Computed antibody Fv variants against a core-binding domain protein

Target, a core-binding (CB) domain-containing protein, of which this may be one domain: MTNQKMAYAFEEAAEQCGYSIRTLKQHVADGNLAARYANTKGVIRREDLAEWLDSLPAESPEKYTPATITRDVG
Starting antibody Fv, heavy and light variable domains: VH: QVQLVESGPALVKPTQTLTLTCSFSGFSLSESGTRISWIRQPPGKALEWLALILRSDLKQYSSSLKTRLTISKDTSKSQVVLTMTNMDPVDTATYYCARISKLSSEGTWGFDLWGRGTLVTVSS VL: QPVLTQPPSASGTPGQRVTISCSGSSSNIGGYYVSWYQQVPGTAPKLLIYGNNERPSGVPDRFSGSKSATSASLAISGLQSEDEADYYCAARDVRRIYQNVFGGGTKLTVL

Residues are numbered sequentially along each chain as shown, not by an antibody numbering scheme. The structures and the binding outcomes below all come from computation, not from experiment, and whether any of these designs really binds is unknown.

The site on the target combines helix residues, among them Asp30, Glu47, Asp48, Glu51, Asp54 and Ser55, with loops that include Gly31 to Ala34 and Leu56 to Glu59. It is rich in acidic side chains, with a few small or nonpolar patches between them. In the starting model, heavy Arg55 forms salt bridges with target Asp48 and Glu51, heavy Lys102 with target Asp54, and light Lys67 with target Glu59. Heavy Arg35 hydrogen-bonds to target Ser55. Heavy Leu58 rests on target Gly31, Asn32 and Ala34, beside heavy Gln60, which hydrogen-bonds to Asn32 and to the backbone of Gly31. The third light CDR loop, with Arg92, Arg95, Ile97 and Tyr98, lies over target Asn32 and Ser55. This design is the first reference.

The first variant changes heavy Ser56 to Arg. Ser56 sits in the second heavy CDR loop and makes only slight contact with target Arg36, Asp48 and Glu51. The change is predicted to be severely damaging, and the reference stands. The model gives no reliable placement for the new side chain, so its contacts cannot be read. A likely reason is that arginine brings bulk and positive charge close to target Arg36.

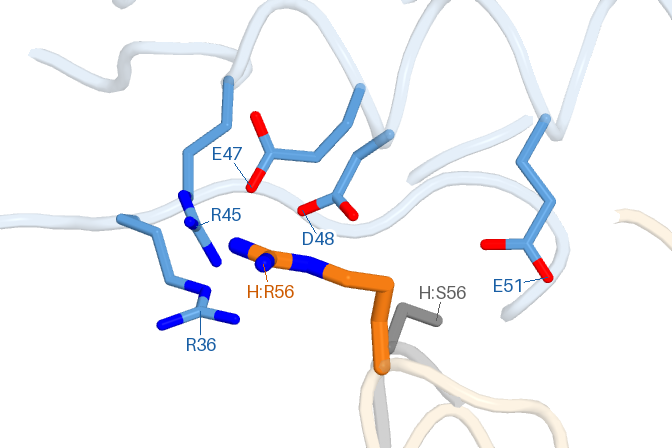
Close-up of heavy Ser56 to Arg, laid onto the earlier design's pose, near target Arg36, Arg45, Glu47, Asp48 and Glu51; the old side chain is gray, the new one orange and the target's residues blue. In every panel, a dashed line is a polar contact in that particular model; some don't hold up in repeat predictions, and the text doesn't count them.

The next variant changes heavy Trp109 to Tyr. This residue of the third heavy CDR loop lightly touches target Asp54 and Ser55. The change is predicted to be tolerated, with no real shift in rank, and is not carried forward. Tyr109 makes the same light contacts, while heavy Lys102 loses some of its packing against Asp54. Both side chains are aromatic, which may be why the swap matters little.

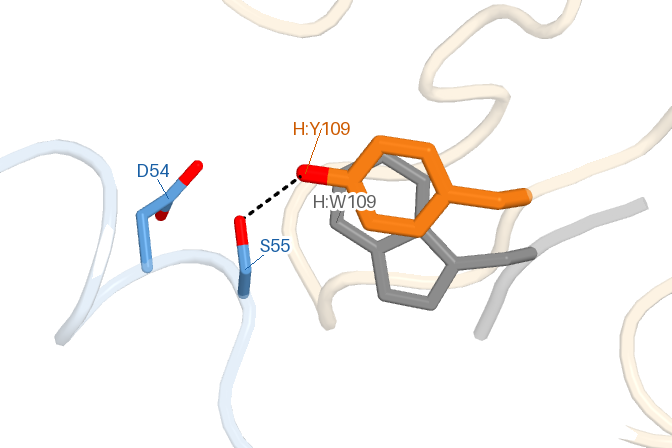
Close-up of heavy Trp109 to Tyr near target Asp54 and Ser55.

Two changes in the second heavy CDR loop come next: Arg55 to Gly and Ser56 to Tyr. Arg55 lies against target Glu47 and forms salt bridges with Asp48 and Glu51; Ser56 has only its slight contacts. The pair ranks level with the reference, which is kept. Gly55 has no lasting contact, but the antibody is modelled in a different pose, where Tyr56 meets target Pro57, Pro61, Lys63 and Tyr64. These new contacts may offset the lost salt bridges, though the changes are not separated.

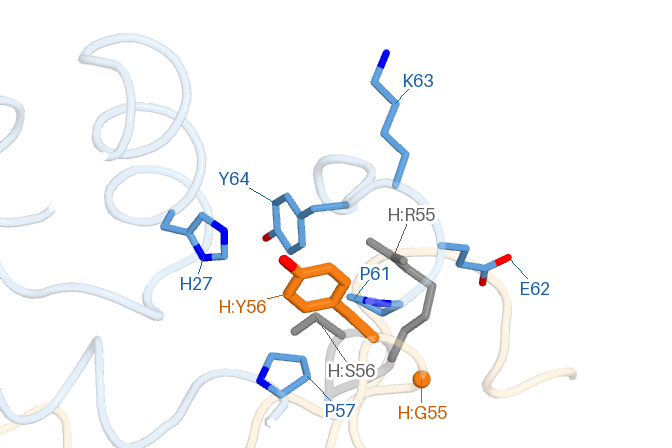
Close-up of heavy Arg55 to Gly and Ser56 to Tyr, with the old binder laid onto the new pose, near target His27, Pro57, Pro61, Glu62, Lys63 and Tyr64.

Light Ile97 to Leu follows. In the third light CDR loop, Ile97 hydrogen-bonds through its own backbone to target Asn32, and its side chain rests on Asn32 and Ser55. The variant is predicted to weaken binding, so isoleucine stays. The new pose is too uncertain to show what leucine touches. Since both residues are nonpolar, side-chain shape is the likelier issue.

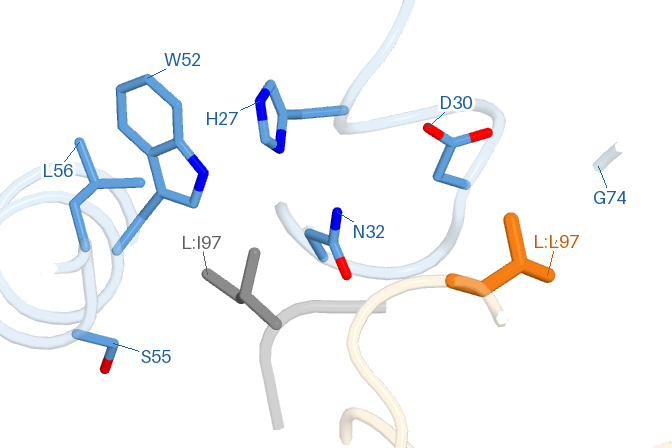
Close-up of light Ile97 to Leu, laid onto the earlier design's pose, near target His27, Asp30, Asn32, Trp52, Ser55, Leu56 and Gly74.

In the same loop, light Arg92 changes to Thr and light Tyr98 to Phe. Arg92 hydrogen-bonds to the backbone of target Ser55; Tyr98 does so to the backbone of Asn32 and also lies against Asn32 and Ser55. Together the changes are predicted to be tolerated, and the reference is unchanged. Thr92 holds no steady contact, and Phe98 keeps the packing without the hydrogen bond. Elsewhere, heavy Gln60 trades its bond to Asn32 for one to the backbone of Asp30, and light Val94 reaches Pro61, which may compensate.

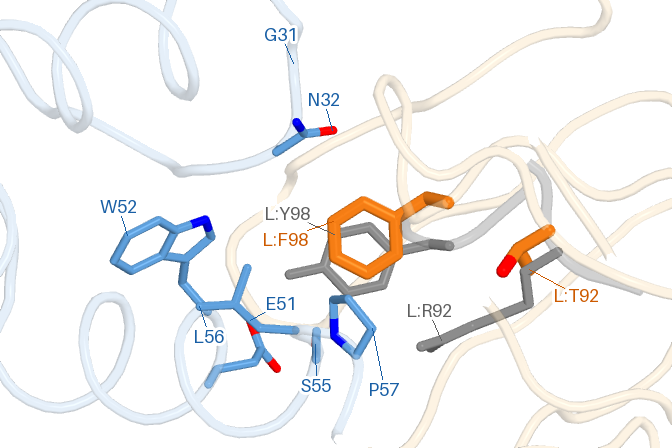
Close-up of light Arg92 to Thr and Tyr98 to Phe near target Gly31, Asn32, Glu51, Trp52, Ser55, Leu56 and Pro57.

Heavy Leu58 to Lys is tested alone. Leu58, in the second heavy CDR loop, covers target Gly31, Asn32 and Ala34. The change is expected to reduce affinity greatly and is dropped. No dependable pose emerges for Lys58. Lysine replaces a nonpolar side chain with a charged one at a surface that includes Ala34, a plausible cause of the loss.

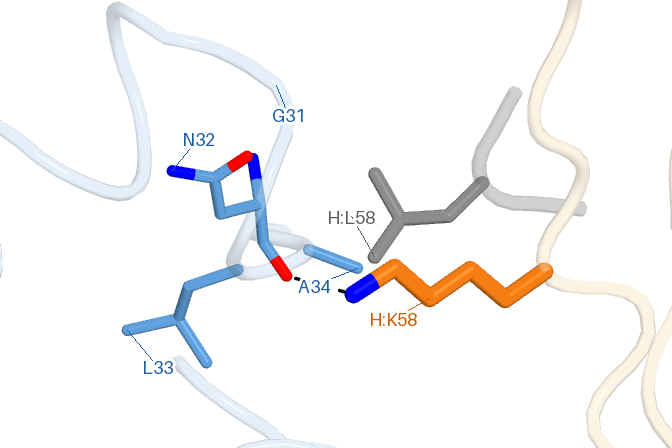
Close-up of heavy Leu58 to Lys near target Gly31, Asn32, Leu33 and Ala34.

The next variant pairs heavy Glu106 to Val, in the third heavy CDR loop, with light Ser26 to Leu, in the first light one. Glu106 grazes target Ala58, and Ser26 grazes Thr65. The pair ranks about even with the reference and is not adopted. Val106 still only grazes Ala58, while Leu26 now rests on target Ile69, one nonpolar side chain against another. Light Arg95 also gains a salt bridge with Asp30. None of this lifts the predicted rank.

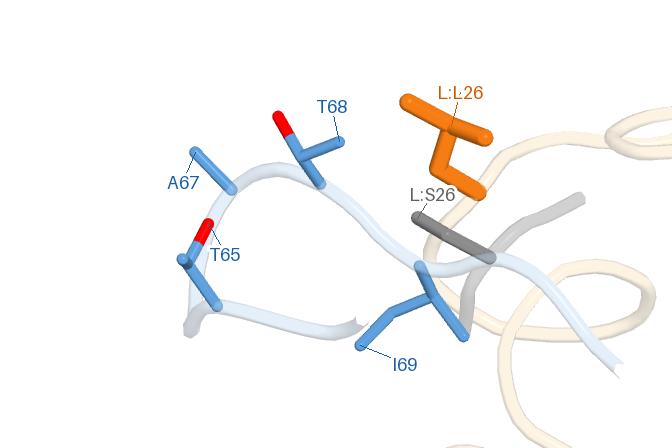
Close-up of light Ser26 to Leu near target Thr65, Ala67, Thr68 and Ile69.

Light Tyr98 to His is then combined with light Asn100 to Thr. Tyr98 has the contacts with target Asn32 and Ser55 described above; Asn100 has no steady one. The pair is predicted to strengthen binding and becomes the new reference. His98 keeps the hydrogen bond to the backbone of Asn32 and its packing there, but not the packing on Ser55, and Thr100 touches nothing steadily. Heavy Arg35 gains a salt bridge with Glu51, light Tyr32 a hydrogen bond to the backbone of Ser55, and light Ser27 a contact with Tyr64, while heavy Lys102 packs less on Asp54. Histidine is also polar, which fits the retained bond, but the gain cannot be assigned to either change.

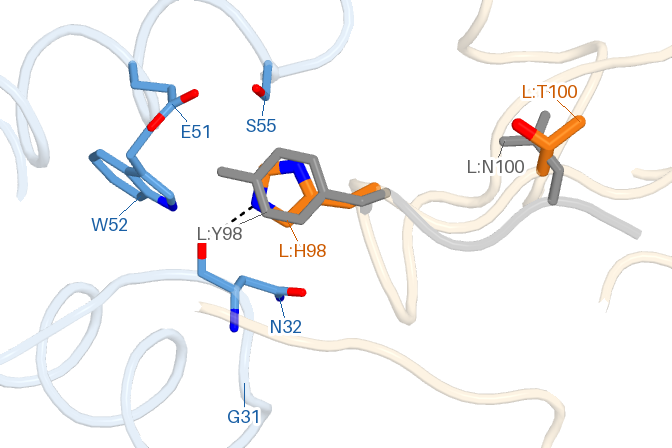
Close-up of light Tyr98 to His and Asn100 to Thr near target Gly31, Asn32, Glu51, Trp52 and Ser55.

On this reference, heavy Leu54 changes to Phe and heavy Trp109 to Arg. Leu54 lies against target Glu51, and Trp109 against Asp54. The variant ranks far lower, and both changes are discarded. Neither new side chain is placed with confidence. Arginine might have been expected to suit acidic Asp54, yet the pair fails, and it does not show which change is responsible.

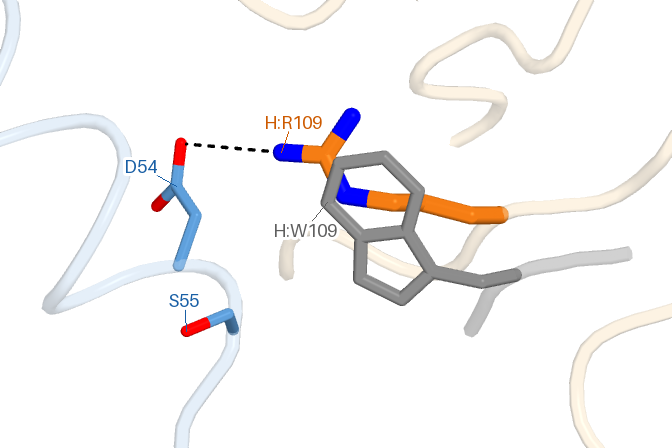
Close-up of heavy Trp109 to Arg near target Asp54 and Ser55.

Two changes in the first light CDR loop follow: Gly31 to Tyr and Tyr33 to Val. Gly31 lightly touches target Pro57, Ala58 and Glu59, and Tyr33 rests on Ala58. Together they are predicted to be highly damaging, and the reference holds. The modelled position of both is unreliable. Tyrosine adds much bulk where glycine had no side chain, a possible cause, but the changes are not separated.

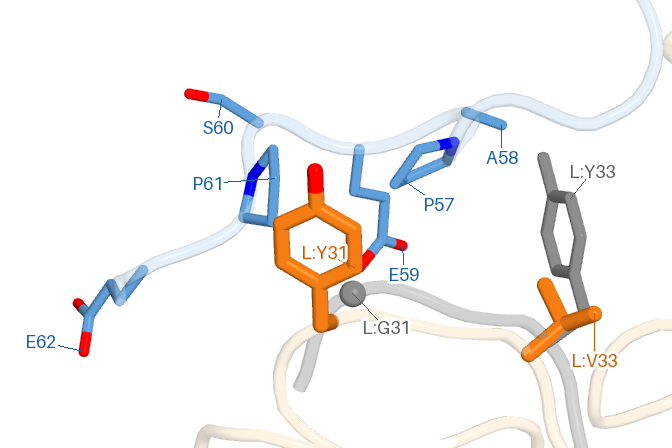
Close-up of light Gly31 to Tyr and Tyr33 to Val, laid onto the earlier design's pose, near target Pro57, Ala58, Glu59, Ser60, Pro61 and Glu62.

Light Arg95 to His is paired with light Ile97 to Ser. Arg95 lies against target Tyr64, and Ile97 keeps its backbone bond to Asn32 and its packing on Asn32 and Ser55. A large drop in affinity is expected, and neither change is kept. No trustworthy contacts can be listed for the new residues. Serine is smaller and more polar than isoleucine and would fill less of this patch, though His95 may contribute.

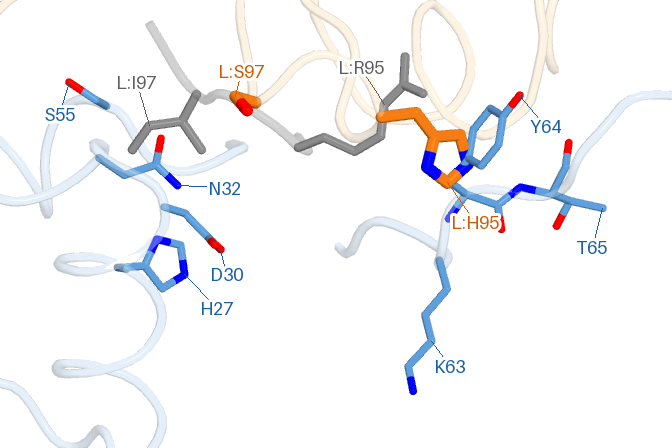
Close-up of light Arg95 to His and Ile97 to Ser, laid onto the earlier design's pose, near target His27, Asp30, Asn32, Ser55, Lys63, Tyr64 and Thr65.

Heavy Trp109 to Tyr returns, now with light Gly31 to Ala. Trp109 packs on target Asp54; Gly31 has its light contacts with Pro57, Ala58 and Glu59. The variant ranks higher, and both changes enter the reference. Tyr109 lightly touches Glu51, Asp54 and Ser55, and Ala31 touches the same residues as glycine did. The contacts do not explain the gain. The tyrosine change alone was neutral in the starting design, but alanine has not been tested alone.

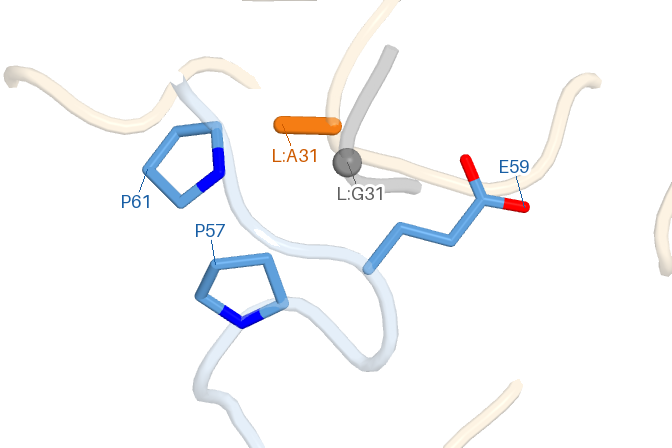
Close-up of light Gly31 to Ala near target Pro57, Glu59 and Pro61.

Heavy Gly107 to Lys now joins light Ile97 to Ser. Gly107, in the third heavy CDR loop, brushes target Asp54; Ile97 has its usual contacts with Asn32 and Ser55. The pair is predicted to weaken binding severely and is rejected. Again the pose is too unsure to read. Loss of the nonpolar side chain at position 97 is a reasonable suspect, but Lys107 cannot be cleared.

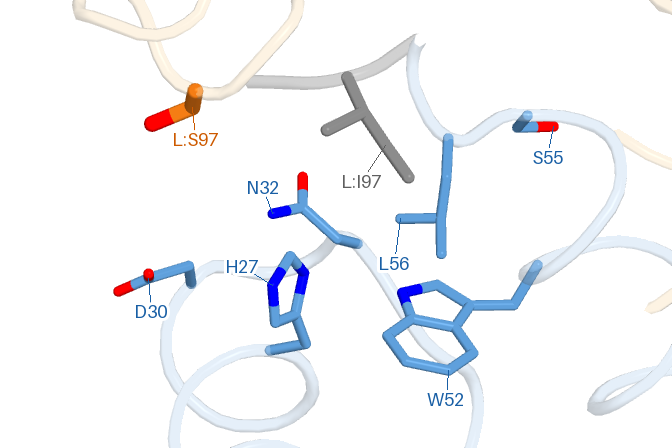
Close-up of light Ile97 to Ser, laid onto the earlier design's pose, near target His27, Asp30, Asn32, Trp52, Ser55 and Leu56.

Light Arg92 to Lys is a single change at the residue that hydrogen-bonds to the backbone of target Ser55. It ranks lower, and arginine remains. Lys92 makes the same hydrogen bond and has the same charge, so the contacts do not account for the loss.

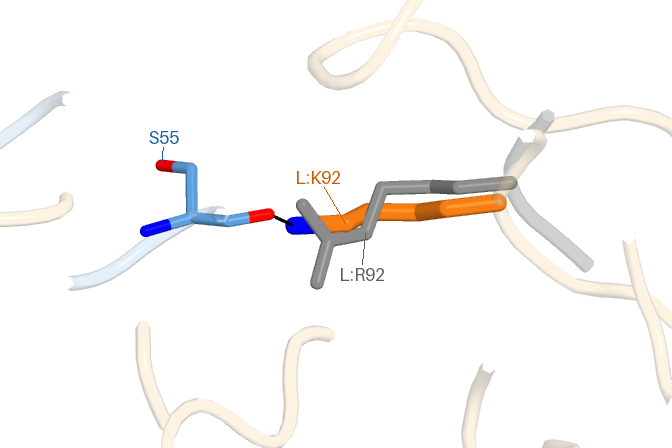
Close-up of light Arg92 to Lys near target Ser55.

Heavy Leu54 to Phe is now tried by itself. Leu54 makes slight contact with target Glu51. The change is predicted to be severely damaging, and leucine is retained. Phe54 touches Glu51 just as lightly and heavy Tyr109 presses closer to Asp54, but light Ile97 loses its backbone hydrogen bond to Asn32. The larger aromatic ring may fit poorly here.

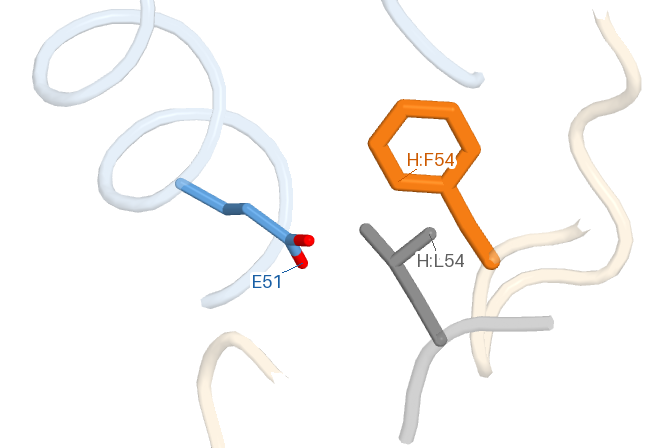
Close-up of heavy Leu54 to Phe near target Glu51.

Light Gln99 to Ala alters a residue of the third light CDR loop that has no steady contact with the target. The change is expected to enhance affinity and joins the reference. Ala99 has no steady contact either, so the interface offers no explanation.

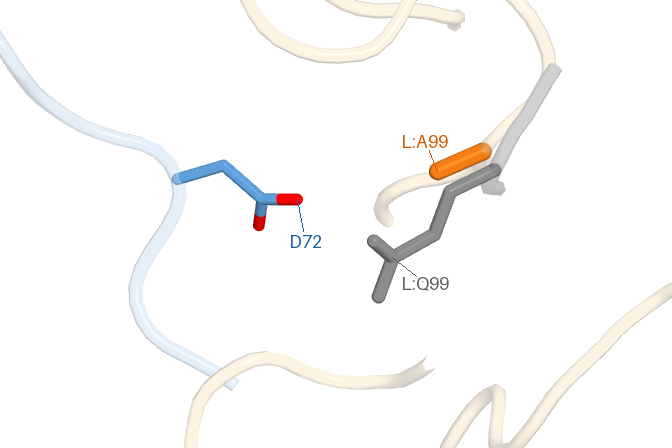
Close-up of light Gln99 to Ala near target Asp72.

Heavy Gly110 to Ala is combined with light Tyr33 to Pro. Gly110 has no steady contact, whereas Tyr33 rests on target Ala58. The pair is predicted to be tolerated but brings no advantage, so the reference is unchanged. Ala110 remains without contact, and Pro33 loses the one to Ala58. That contact may therefore matter little.

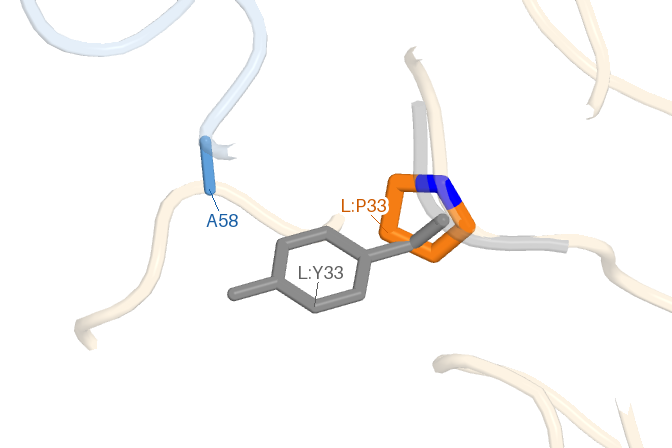
Close-up of light Tyr33 to Pro near target Ala58.

Heavy Ile100 to Val and heavy Phe111 to Ile both fall in the third heavy CDR loop, at residues without steady target contact. Their combined effect is predicted to be neutral, and neither is adopted. The new residues also stay clear of the target. Both swaps keep a nonpolar side chain, which may explain the small effect.

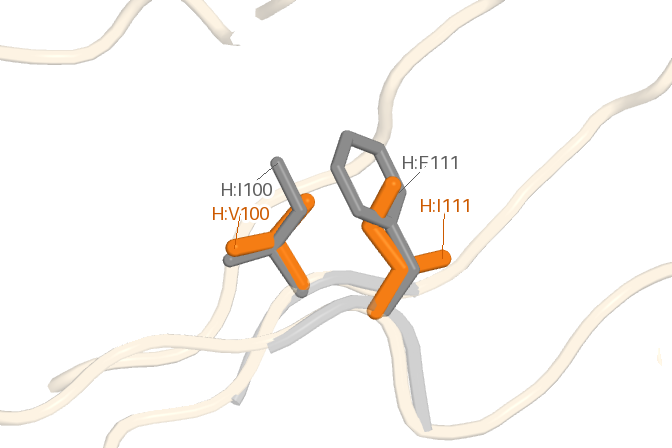
Close-up of heavy Ile100 to Val and Phe111 to Ile, with the old binder laid onto the new pose; no target residue is close enough to be drawn.

The highest-ranked design is therefore the reference that carries heavy Trp109 to Tyr and light Gly31 to Ala, Tyr98 to His, Gln99 to Ala and Asn100 to Thr. It ranks far above the starting design, and its modelled interface is held with moderate confidence.

Final design, heavy and light variable domains: VH: QVQLVESGPALVKPTQTLTLTCSFSGFSLSESGTRISWIRQPPGKALEWLALILRSDLKQYSSSLKTRLTISKDTSKSQVVLTMTNMDPVDTATYYCARISKLSSEGTYGFDLWGRGTLVTVSS VL: QPVLTQPPSASGTPGQRVTISCSGSSSNIGAYYVSWYQQVPGTAPKLLIYGNNERPSGVPDRFSGSKSATSASLAISGLQSEDEADYYCAARDVRRIHATVFGGGTKLTVL

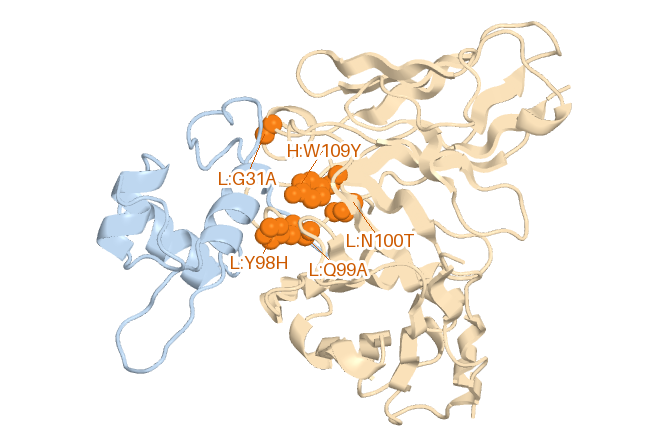
The whole final complex, with the target pale blue, the binder pale orange and the side chains that differ from the start as orange spheres.

For this target, the predictions favor nonpolar side chains of the right shape at two positions. Heavy 58 calls for leucine over target Gly31 to Ala34, and lysine there is strongly disfavored. Light 97 calls for isoleucine against Asn32 and Ser55: leucine ranks lower, and serine appears only in pairs that fail badly. Heavy 54 favors leucine over phenylalanine.

Positive charge suits the acidic patch in the model, through heavy Arg35, Arg55 and Lys102 and light Lys67, although only Arg55 was varied, and its loss was tolerated alongside Tyr56 in a different pose. More positive charge is not always better: arginine at heavy 56, near target Arg36, is strongly disfavored. At light 92, arginine is preferred to lysine, yet threonine was tolerated together with Phe98.

Light 98 accepts an aromatic side chain, and histidine there belongs to a favorable pair. Small residues at light 31 and 99 accompany gains, with only alanine at 99 tested alone. Bulk at light 31 is best avoided, with the caution that tyrosine there was tested only beside another change.